# Designing a minibinder against a RES family NAD+ phosphorylase

Our target is a RES family NAD+ phosphorylase from an unclassified Methylocaldum.

Target sequence: MIQSHLKAWQGTAYRHLPQGPLDPLDFSRAGLARDNRWNIQGEPTLYLARHKHVALAEMARHITEDRSPALARQVKRRQVYRFDLAFHATLDLTHPEVLAVLSITDAPQCFIDKSVARATAEFVRKLTPAEAIFVPSLAFLDRPENWVLVVFLEKLSANPGFISSVTPDGSFSIE

Starting minibinder: MKRKLTKEEVLALLMLGDIEQADPDSIDFDSDSEEYRDVKKGAKYFSRDVLELIAERLGFELAPDDEAPPWRRRR

In silico complex, binder last:
Amino acid sequence: MIQSHLKAWQGTAYRHLPQGPLDPLDFSRAGLARDNRWNIQGEPTLYLARHKHVALAEMARHITEDRSPALARQVKRRQVYRFDLAFHATLDLTHPEVLAVLSITDAPQCFIDKSVARATAEFVRKLTPAEAIFVPSLAFLDRPENWVLVVFLEKLSANPGFISSVTPDGSFSIE
Amino acid sequence: MKRKLTKEEVLALLMLGDIEQADPDSIDFDSDSEEYRDVKKGAKYFSRDVLELIAERLGFELAPDDEAPPWRRRR
Repeated sequence: MIQSHLKAWQGTAYRHLPQGPLDPLDFSRAGLARDNRWNIQGEPTLYLARHKHVALAEMARHITEDRSPALARQVKRRQVYRFDLAFHATLDLTHPEVLAVLSITDAPQCFIDKSVARATAEFVRKLTPAEAIFVPSLAFLDRPENWVLVVFLEKLSANPGFISSVTPDGSFSIE
Repeated sequence: MKRKLTKEEVLALLMLGDIEQADPDSIDFDSDSEEYRDVKKGAKYFSRDVLELIAERLGFELAPDDEAPPWRRRR
């Protein structure tokens, strides 16, 4: 049943890093942050956004929600990168038919609860072949086209070329 | 011995256990931890049909809805 909703996907998405010498392809610290919505801490997970403004809004929401002045100073200047990506299998948790197969009846609002989001992501991550999922952005709950892409990095050993290019594409600052 | 798992045991094994060598007795019982809050909420959220599928994939059966997990039966 869920197998018929697994889709290959190729496209672009955006991620930002602190401005400086950091390598945008160094994922050694991915998933180590506390309190991520779609992974258990320690699971190697990469987050990207459909658009640059979604990435900015997600960061601004994260800073406001956590009430972390130190984090706000640390992320003051960000380099945006455009990633060209290709996956053999994805699930789109913004799509009503996928949500129905998973018996998710109150999306996207149910994903405000991080415990629900994490349990859903763990089910997909561990019990399906999906390499990545599309999920709603909490900054744009009423706009499913403004998705976040969550990549399960441990599942990509058979798809090592999943990133075909990474290009700097602007920057922003958060005060 | 093969046993039936409660909804919370199924979620605990999914989220906290080694799904390839699933052992429900290896799961730590800290019911006050953030991880167990995720387990409890996930167990309430997923439908019984989804939890049965998860249990089956882990090599177990899902217990009846009214059975409490081991860490709550003692009290």

Every structure and binding change here comes from a computational prediction, not from an experiment.

## 1. L14W/I19E/E34V/R37H

We begin with L14W/I19E/E34V/R37H, and predicted binding is much weaker. In the starting design, Leu14 in the binder's first helix nestles among the target's Glu122, Phe123, Lys126 and Leu127, and loop residue Ile19 leans on that same lysine. The binder's Glu34 and Arg37 make little contact. Tryptophan may be too bulky here, but the variant cannot be placed reliably, so the cause stays open.

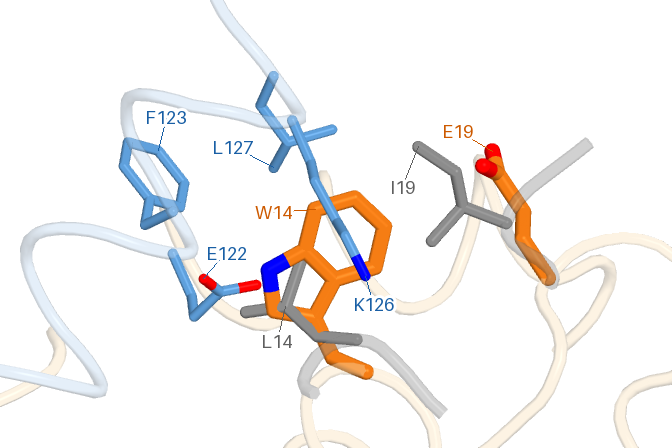
L14W and I19E beside target Glu122, Phe123, Lys126 and Leu127, with old side chains gray, new ones orange and target residues blue. Dashes in these pictures mark polar contacts in a single prediction; the text counts only contacts that most of the models share.

## 2. L11I/D38E/F46Y/L53M

L11I/D38E/F46Y/L53M gives a large predicted loss. Before mutation, the binder's Asp38, in helix 2, hydrogen-bonds to target Ser115 and pairs with Arg118. Its Phe46 covers target Ala119 and Thr120, its Leu53 meets Phe123, and its Leu11 only grazes Ala119. A longer acid or an added hydroxyl might spoil a close fit, though no dependable complex emerges to tell us.

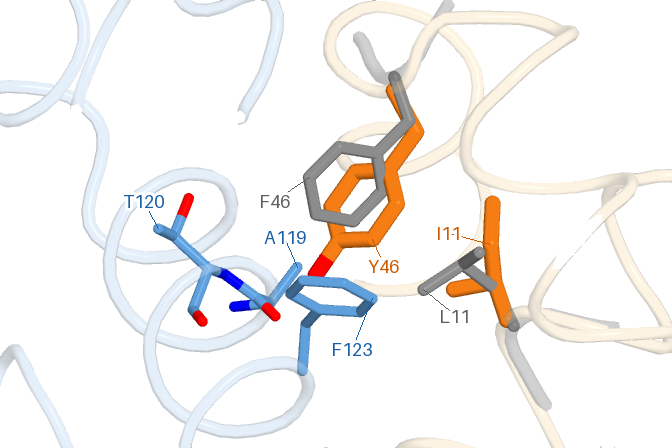
F46Y and L11I, superimposed on the earlier design's pose, with target Ala119, Thr120 and Phe123.

## 3. L11M/L14F/K41R/Y45V

The calculation strongly disfavors L11M/L14F/K41R/Y45V. The binder's original Lys41 forms a salt bridge with target Asp113, while its Tyr45 lies across Ile104, Cys110 and Val116 and hydrogen-bonds to Asp106. Valine lacks that reach, and position 14 again receives a ring. Either could matter, but the new placement is too uncertain to read. The starting design is still the running best.

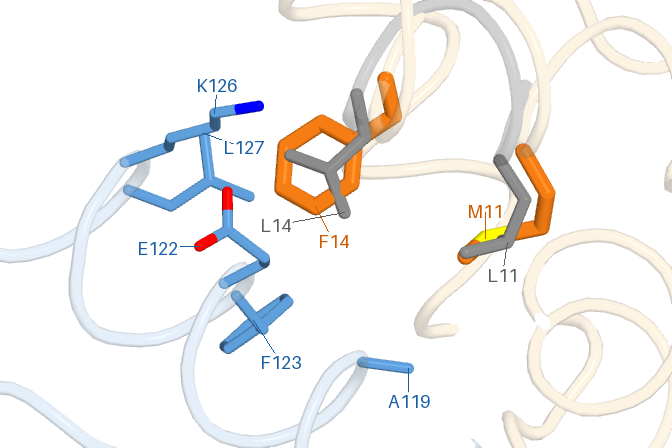
L14F and L11M near target Ala119, Glu122, Phe123, Lys126 and Leu127.

## 4. G42A/V50L

With G42A/V50L, predicted binding is much stronger. In the binder's third helix, Val50 touched target Leu102, whereas the longer Leu50 reaches Ile104 and Phe123, plausibly filling that hydrophobic patch better. Binder Ala42 only brushes the target, but may steady helix 2 better than glycine. Nearby, binder Tyr45 trades its contacts with target Ile104 and Asp106 for backbone hydrogen bonding to Thr105. We cannot divide the credit, and both mutations enter the running best.

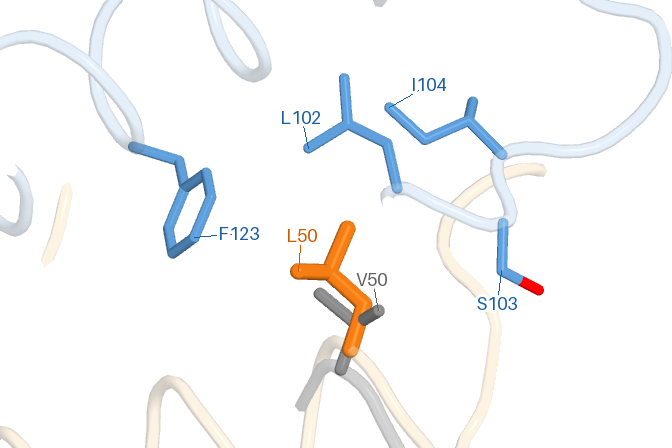
V50L among target Leu102, Ser103, Ile104 and Phe123.

## 5. Q21N/S31P/K41R/Y45R

Q21N/S31P/K41R/Y45R brings a predicted gain. At binder position 45, arginine gives up tyrosine's contacts with target Thr105 and Cys110, stays against Val116, and forms salt bridges with Asp106 and Asp113. A long cation suits this acidic patch, which may explain the gain, although no variant isolates it. Binder Arg41 keeps lysine's pairing with Asp113, and loop positions 21 and 31 remain off the interface. All four mutations carry forward into the running best.

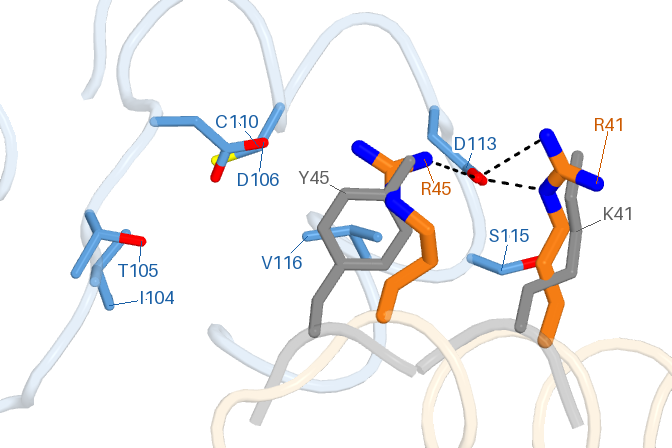
Y45R and K41R with target Thr105, Asp106, Cys110, Asp113, Ser115 and Val116.

## 6. D38K/R41L/D49I/L53I

D38K/R41L/D49I/L53I is computed to be highly unfavorable. Binder Lys38 now puts a positive charge beside target Arg118, where aspartate offered a complementary one, and binder Leu41 cannot pair with Asp113. The binder's Ile49 gains contact with Ser103 and its Ile53 still meets Phe123, so the disrupted charge pairing looks the likelier cause.

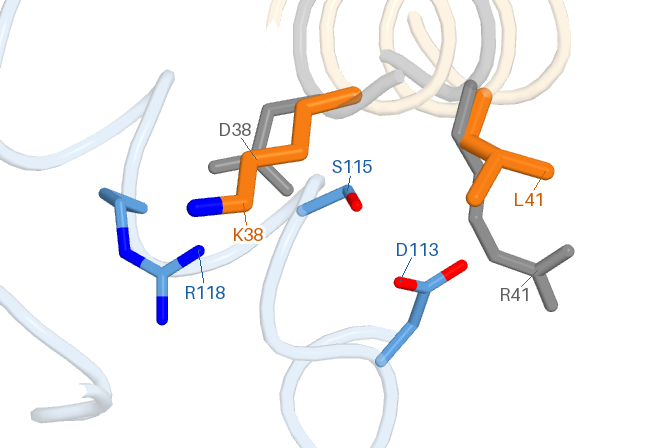
D38K and R41L facing target Asp113, Ser115 and Arg118.

## 7. I54F/L58F

For I54F/L58F, the predicted loss is large. In the running best, these helix 3 residues rest on target Phe123 and Leu127, respectively. Phenylalanine keeps the hydrophobic character but adds rigid bulk, which this surface may not accommodate. That is tentative, since the model finds no convincing arrangement.

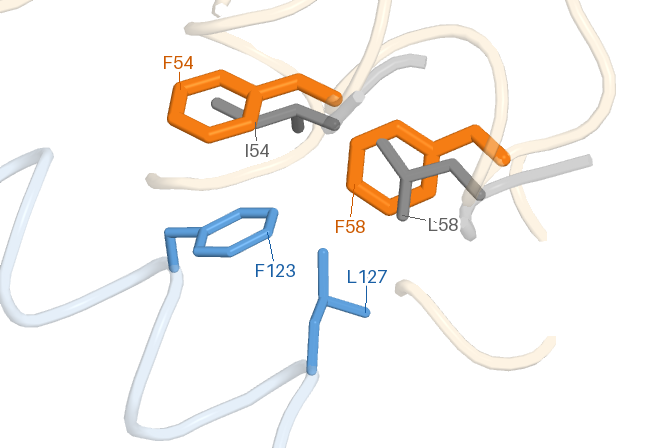
I54F and L58F next to target Phe123 and Leu127.

## 8. D38Y/I54L

Predicted binding falls sharply with D38Y/I54L. Tyrosine removes the binder's charge opposite target Arg118, while leucine reshapes the side chain lying against Phe123. Losing the salt bridge is a reasonable suspect, but we have no trustworthy geometry to check it against.

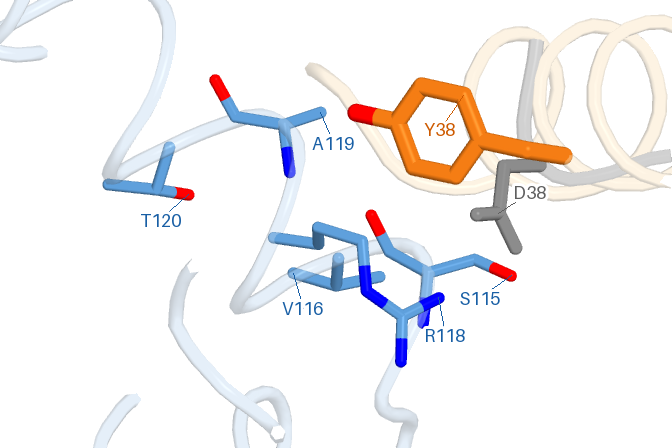
D38Y, superimposed on the earlier design's pose, with target Ser115, Val116, Arg118, Ala119 and Thr120.

## 9. D38F/A42S/F46H/R57L

D38F/A42S/F46H/R57L is heavily disfavored by the calculation, and the binder docks differently. Its Arg57 had lain against target Phe123 and Leu127, hydrogen-bonding to the latter's backbone, which a leucine side chain cannot do. Now binder Leu57 meets target Leu56, Met59 and Ile174, Phe38 meets Phe140 and Arg143, and His46 meets Ala139, while binder Ser42 has no steady partner. Stripping away several anchors at once probably undermines the original fit.

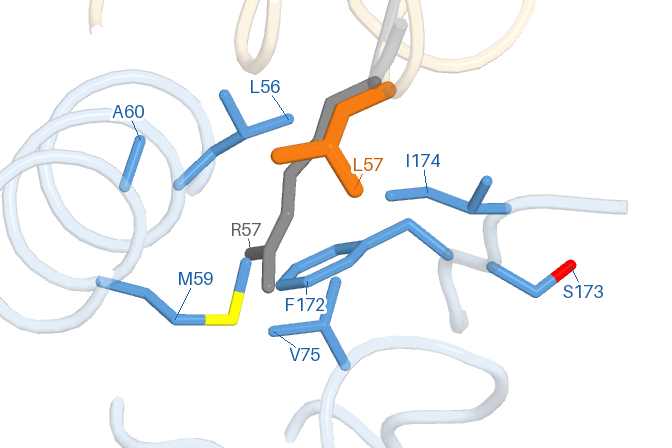
R57L, with the earlier binder overlaid on the variant's pose, near target Leu56, Met59 and Ile174.

## 10. E34W/L50I

E34W/L50I makes predicted binding weaker. In the running best, binder Glu34 forms a salt bridge with the target's own Arg34, and tryptophan finds no lasting contact in its place. Binder Ile50 touches target Leu102 instead of Phe123, much as valine did, suggesting that branching near the backbone points the side chain less usefully. Either change could account for the loss.

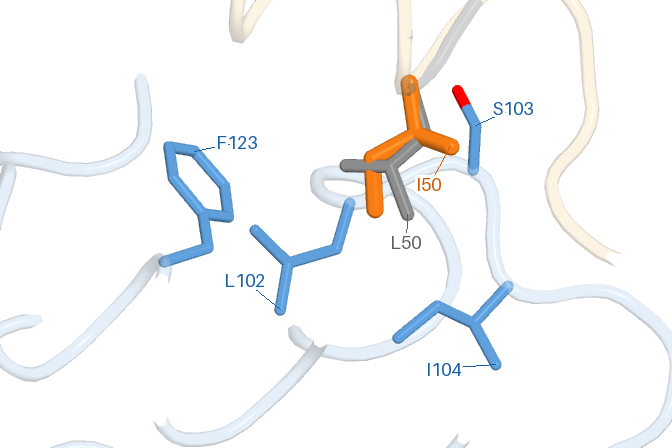
L50I among target Leu102, Ser103, Ile104 and Phe123.

## 11. I19L/E34D/D49I/L53A

Next, I19L/E34D/D49I/L53A is computed to be unfavorable. Much survives: binder Leu19 still touches target Lys126, binder Asp34 still pairs with target Arg34, and binder Ile49 settles against Ser103. The binder's Ala53, however, is too short to reach Phe123. Uncovering part of that ring is the most visible cost, though not a proven cause.

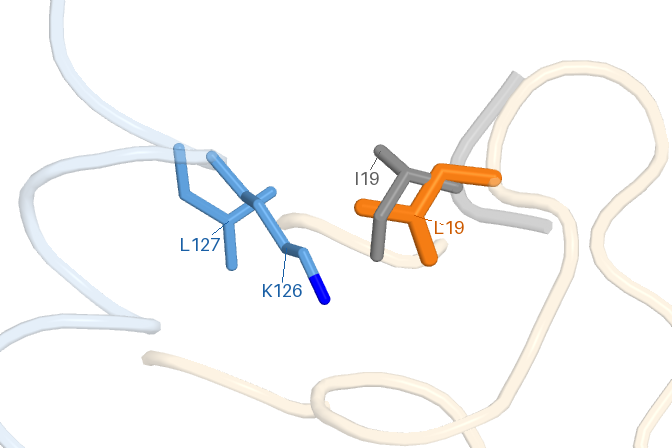
I19L beside target Lys126 and Leu127.

## 12. L14S/L50I

A large predicted loss follows from L14S/L50I, and the binder's position becomes uncertain. Both original leucines contact target Phe123, and small, polar serine is a poor substitute on such a surface. Since L50I appeared in a milder loss in variant 10, L14S plausibly adds to the damage.

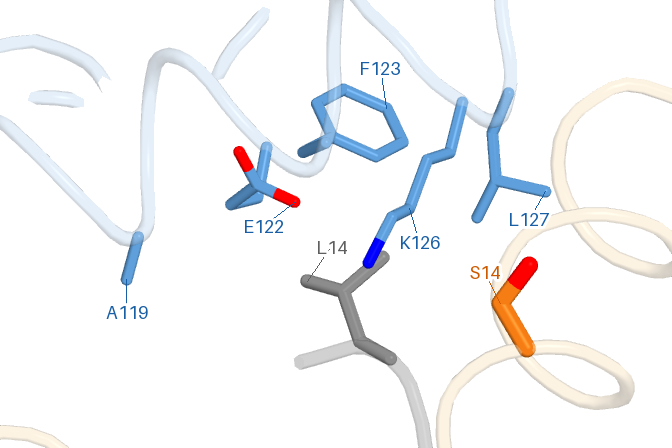
L14S, superimposed on the earlier design's pose, with target Glu122, Phe123, Lys126 and Leu127.

## 13. F46M/L53I

F46M/L53I leaves predicted binding essentially unchanged. Binder Met46 retains phenylalanine's contacts with target Val116 and Ala119 but lets go of Thr120, and binder Ile53 stays on Phe123. Elsewhere, the binder's Ala42 moves against target Ser115 as its Asp38 loses the hydrogen bond there. Hydrophobic replacements of similar size seem tolerated here, but neither is carried forward.

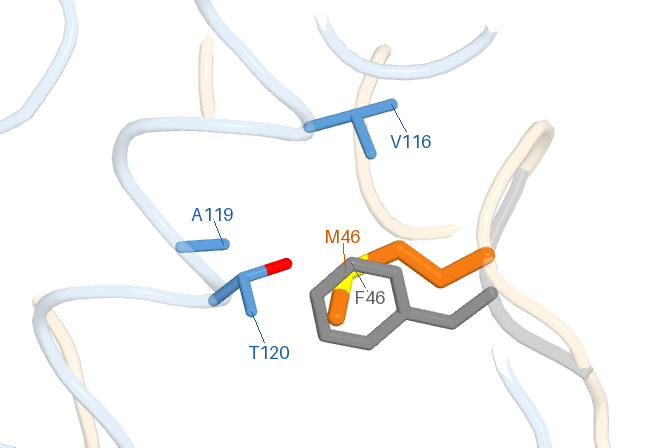
F46M over target Val116, Ala119 and Thr120.

## 14. F46W/L50M

The calculation finds F46W/L50M very unfavorable. Binder Trp46 reaches target Phe123 but leaves Val116, and binder Met50 touches Leu102 as well as Phe123. Between them, binder Ser47 loses its hydrogen bond to the backbone of target Ser103. The extra bulk may distort this corner, so new hydrophobic contacts need not mean a better fit.

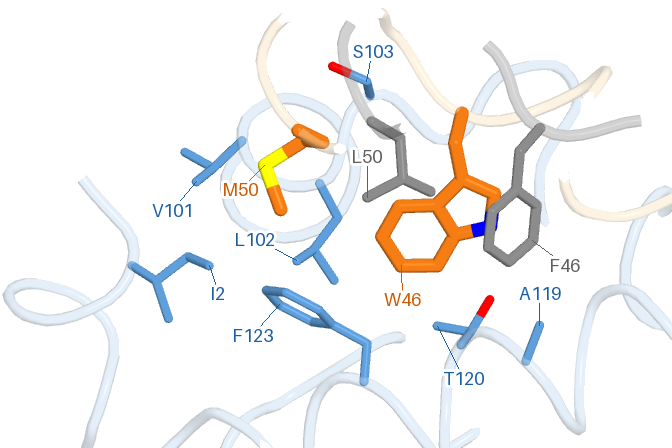
F46W and L50M with target Leu102, Ser103, Ala119, Thr120 and Phe123.

## 15. R41K/R57W

With R41K/R57W, predicted binding is far weaker. Binder Lys41 preserves the contacts with target Asp113 and Ser115, which turns suspicion toward position 57. Tryptophan there still touches target Leu127, but loses both the hydrogen bond to its backbone and the contact with Phe123. Arginine's flexible stem and polar tip seem better matched to this helix end.

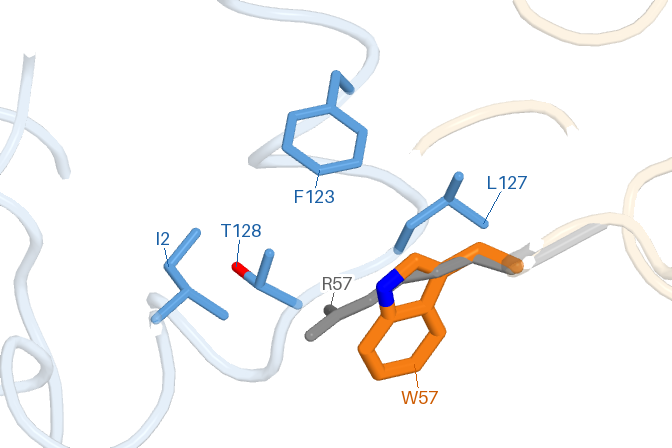
R57W near target Ile2, Phe123, Leu127 and Thr128.

## 16. F46V/L50G

F46V/L50G produces a steep predicted loss, with no well-defined complex. Valine offers less surface to target Val116, Ala119 and Thr120, and glycine offers no side chain to Phe123 while possibly loosening the binder's third helix. Together they probably hollow out the hydrophobic center.

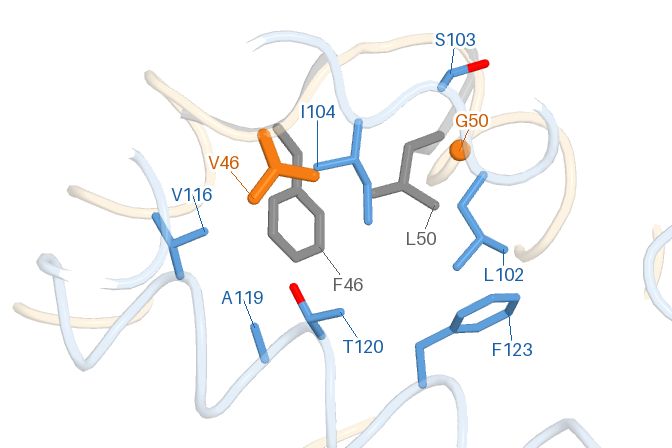
F46V and L50G, superimposed on the earlier design's pose, with target Val116, Ala119, Thr120 and Phe123.

## 17. D38I/D49E

D38I/D49E is strongly disfavored by the calculation. Binder Ile38 still touches target Ser115, but can neither hydrogen-bond to it nor pair with Arg118. Binder Glu49, like the aspartate before it, merely skims Ser103. Although the binder's Arg57 also slips off Phe123, this comparison points most clearly to Asp38's polar contacts.

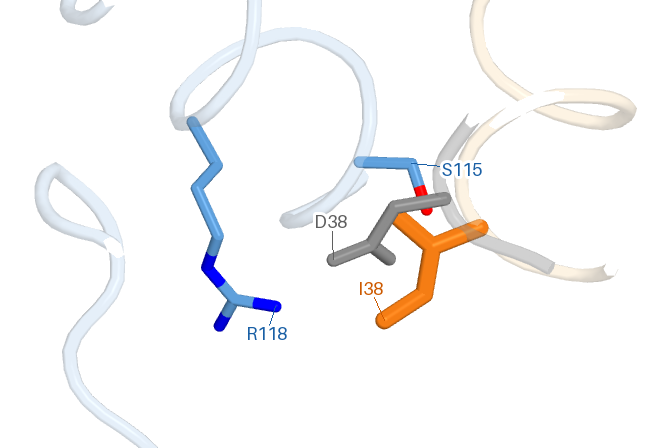
D38I facing target Ser115 and Arg118.

## 18. A42N/L50S

For A42N/L50S, predicted binding is much weaker, and the binder shifts. Its Asn42 hydrogen-bonds to the backbone of target Leu141 and its Ser50 to Thr64, while its Leu14 loses hold of Phe123, Lys126 and Leu127. These polar replacements seem ill suited to the largely nonpolar surface that alanine and leucine faced.

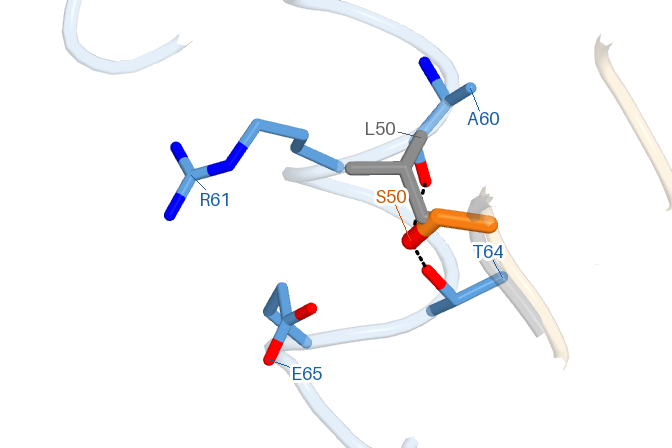
L50S, with the earlier binder overlaid on the variant's pose, near target Ala60, Arg61, Thr64 and Glu65.

## What this target wants

The best design overall is variant 5, carrying Q21N/S31P/G42A/K41R/Y45R/V50L. Its predicted binding is much stronger than the starting design's, and its interface is modelled with confidence.

Final sequence: MKRKLTKEEVLALLMLGDIENADPDSIDFDPDSEEYRDVKRAAKRFSRDLLELIAERLGFELAPDDEAPPWRRRR

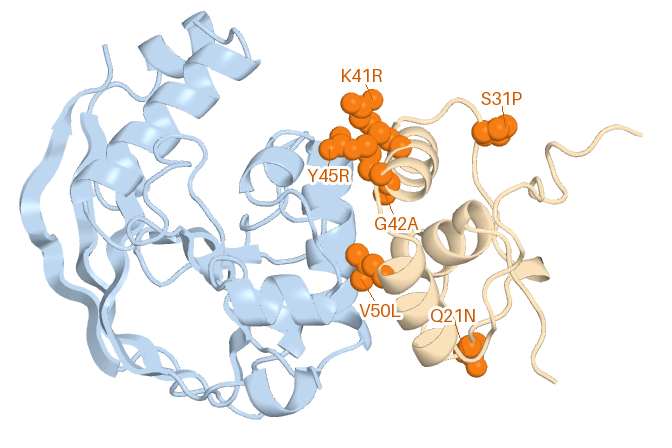
The whole final complex, with the target pale blue, the binder pale orange and side chains that differ from the start as orange spheres.

The predictions favor a snug hydrophobic cover over the target helix from Val116 to Leu127. The binder's Leu14, Leu50, Leu53 and Ile54 surround Phe123, with Met15, Ile19 and Leu58 extending the cover. Leucine is preferred at binder position 50, phenylalanine or perhaps methionine at 46, and a small alanine at 42.

Around that center, they favor matched charges: binder Asp38 opposite target Arg118, an acid at 34 opposite target Arg34, and cations at 41 and 45 for the Asp106/Asp113 patch. Binder Arg57 supplies both contact with Phe123 and a hydrogen bond to Leu127's backbone.

Because mutations always come in groups, the warnings are inferences. The predictions argue against replacing the binder's Asp38, even with glutamate, against larger rings at 14, 46, 54, 57 or 58, and against shrinking the hydrophobic side chains around target Phe123 or making them polar.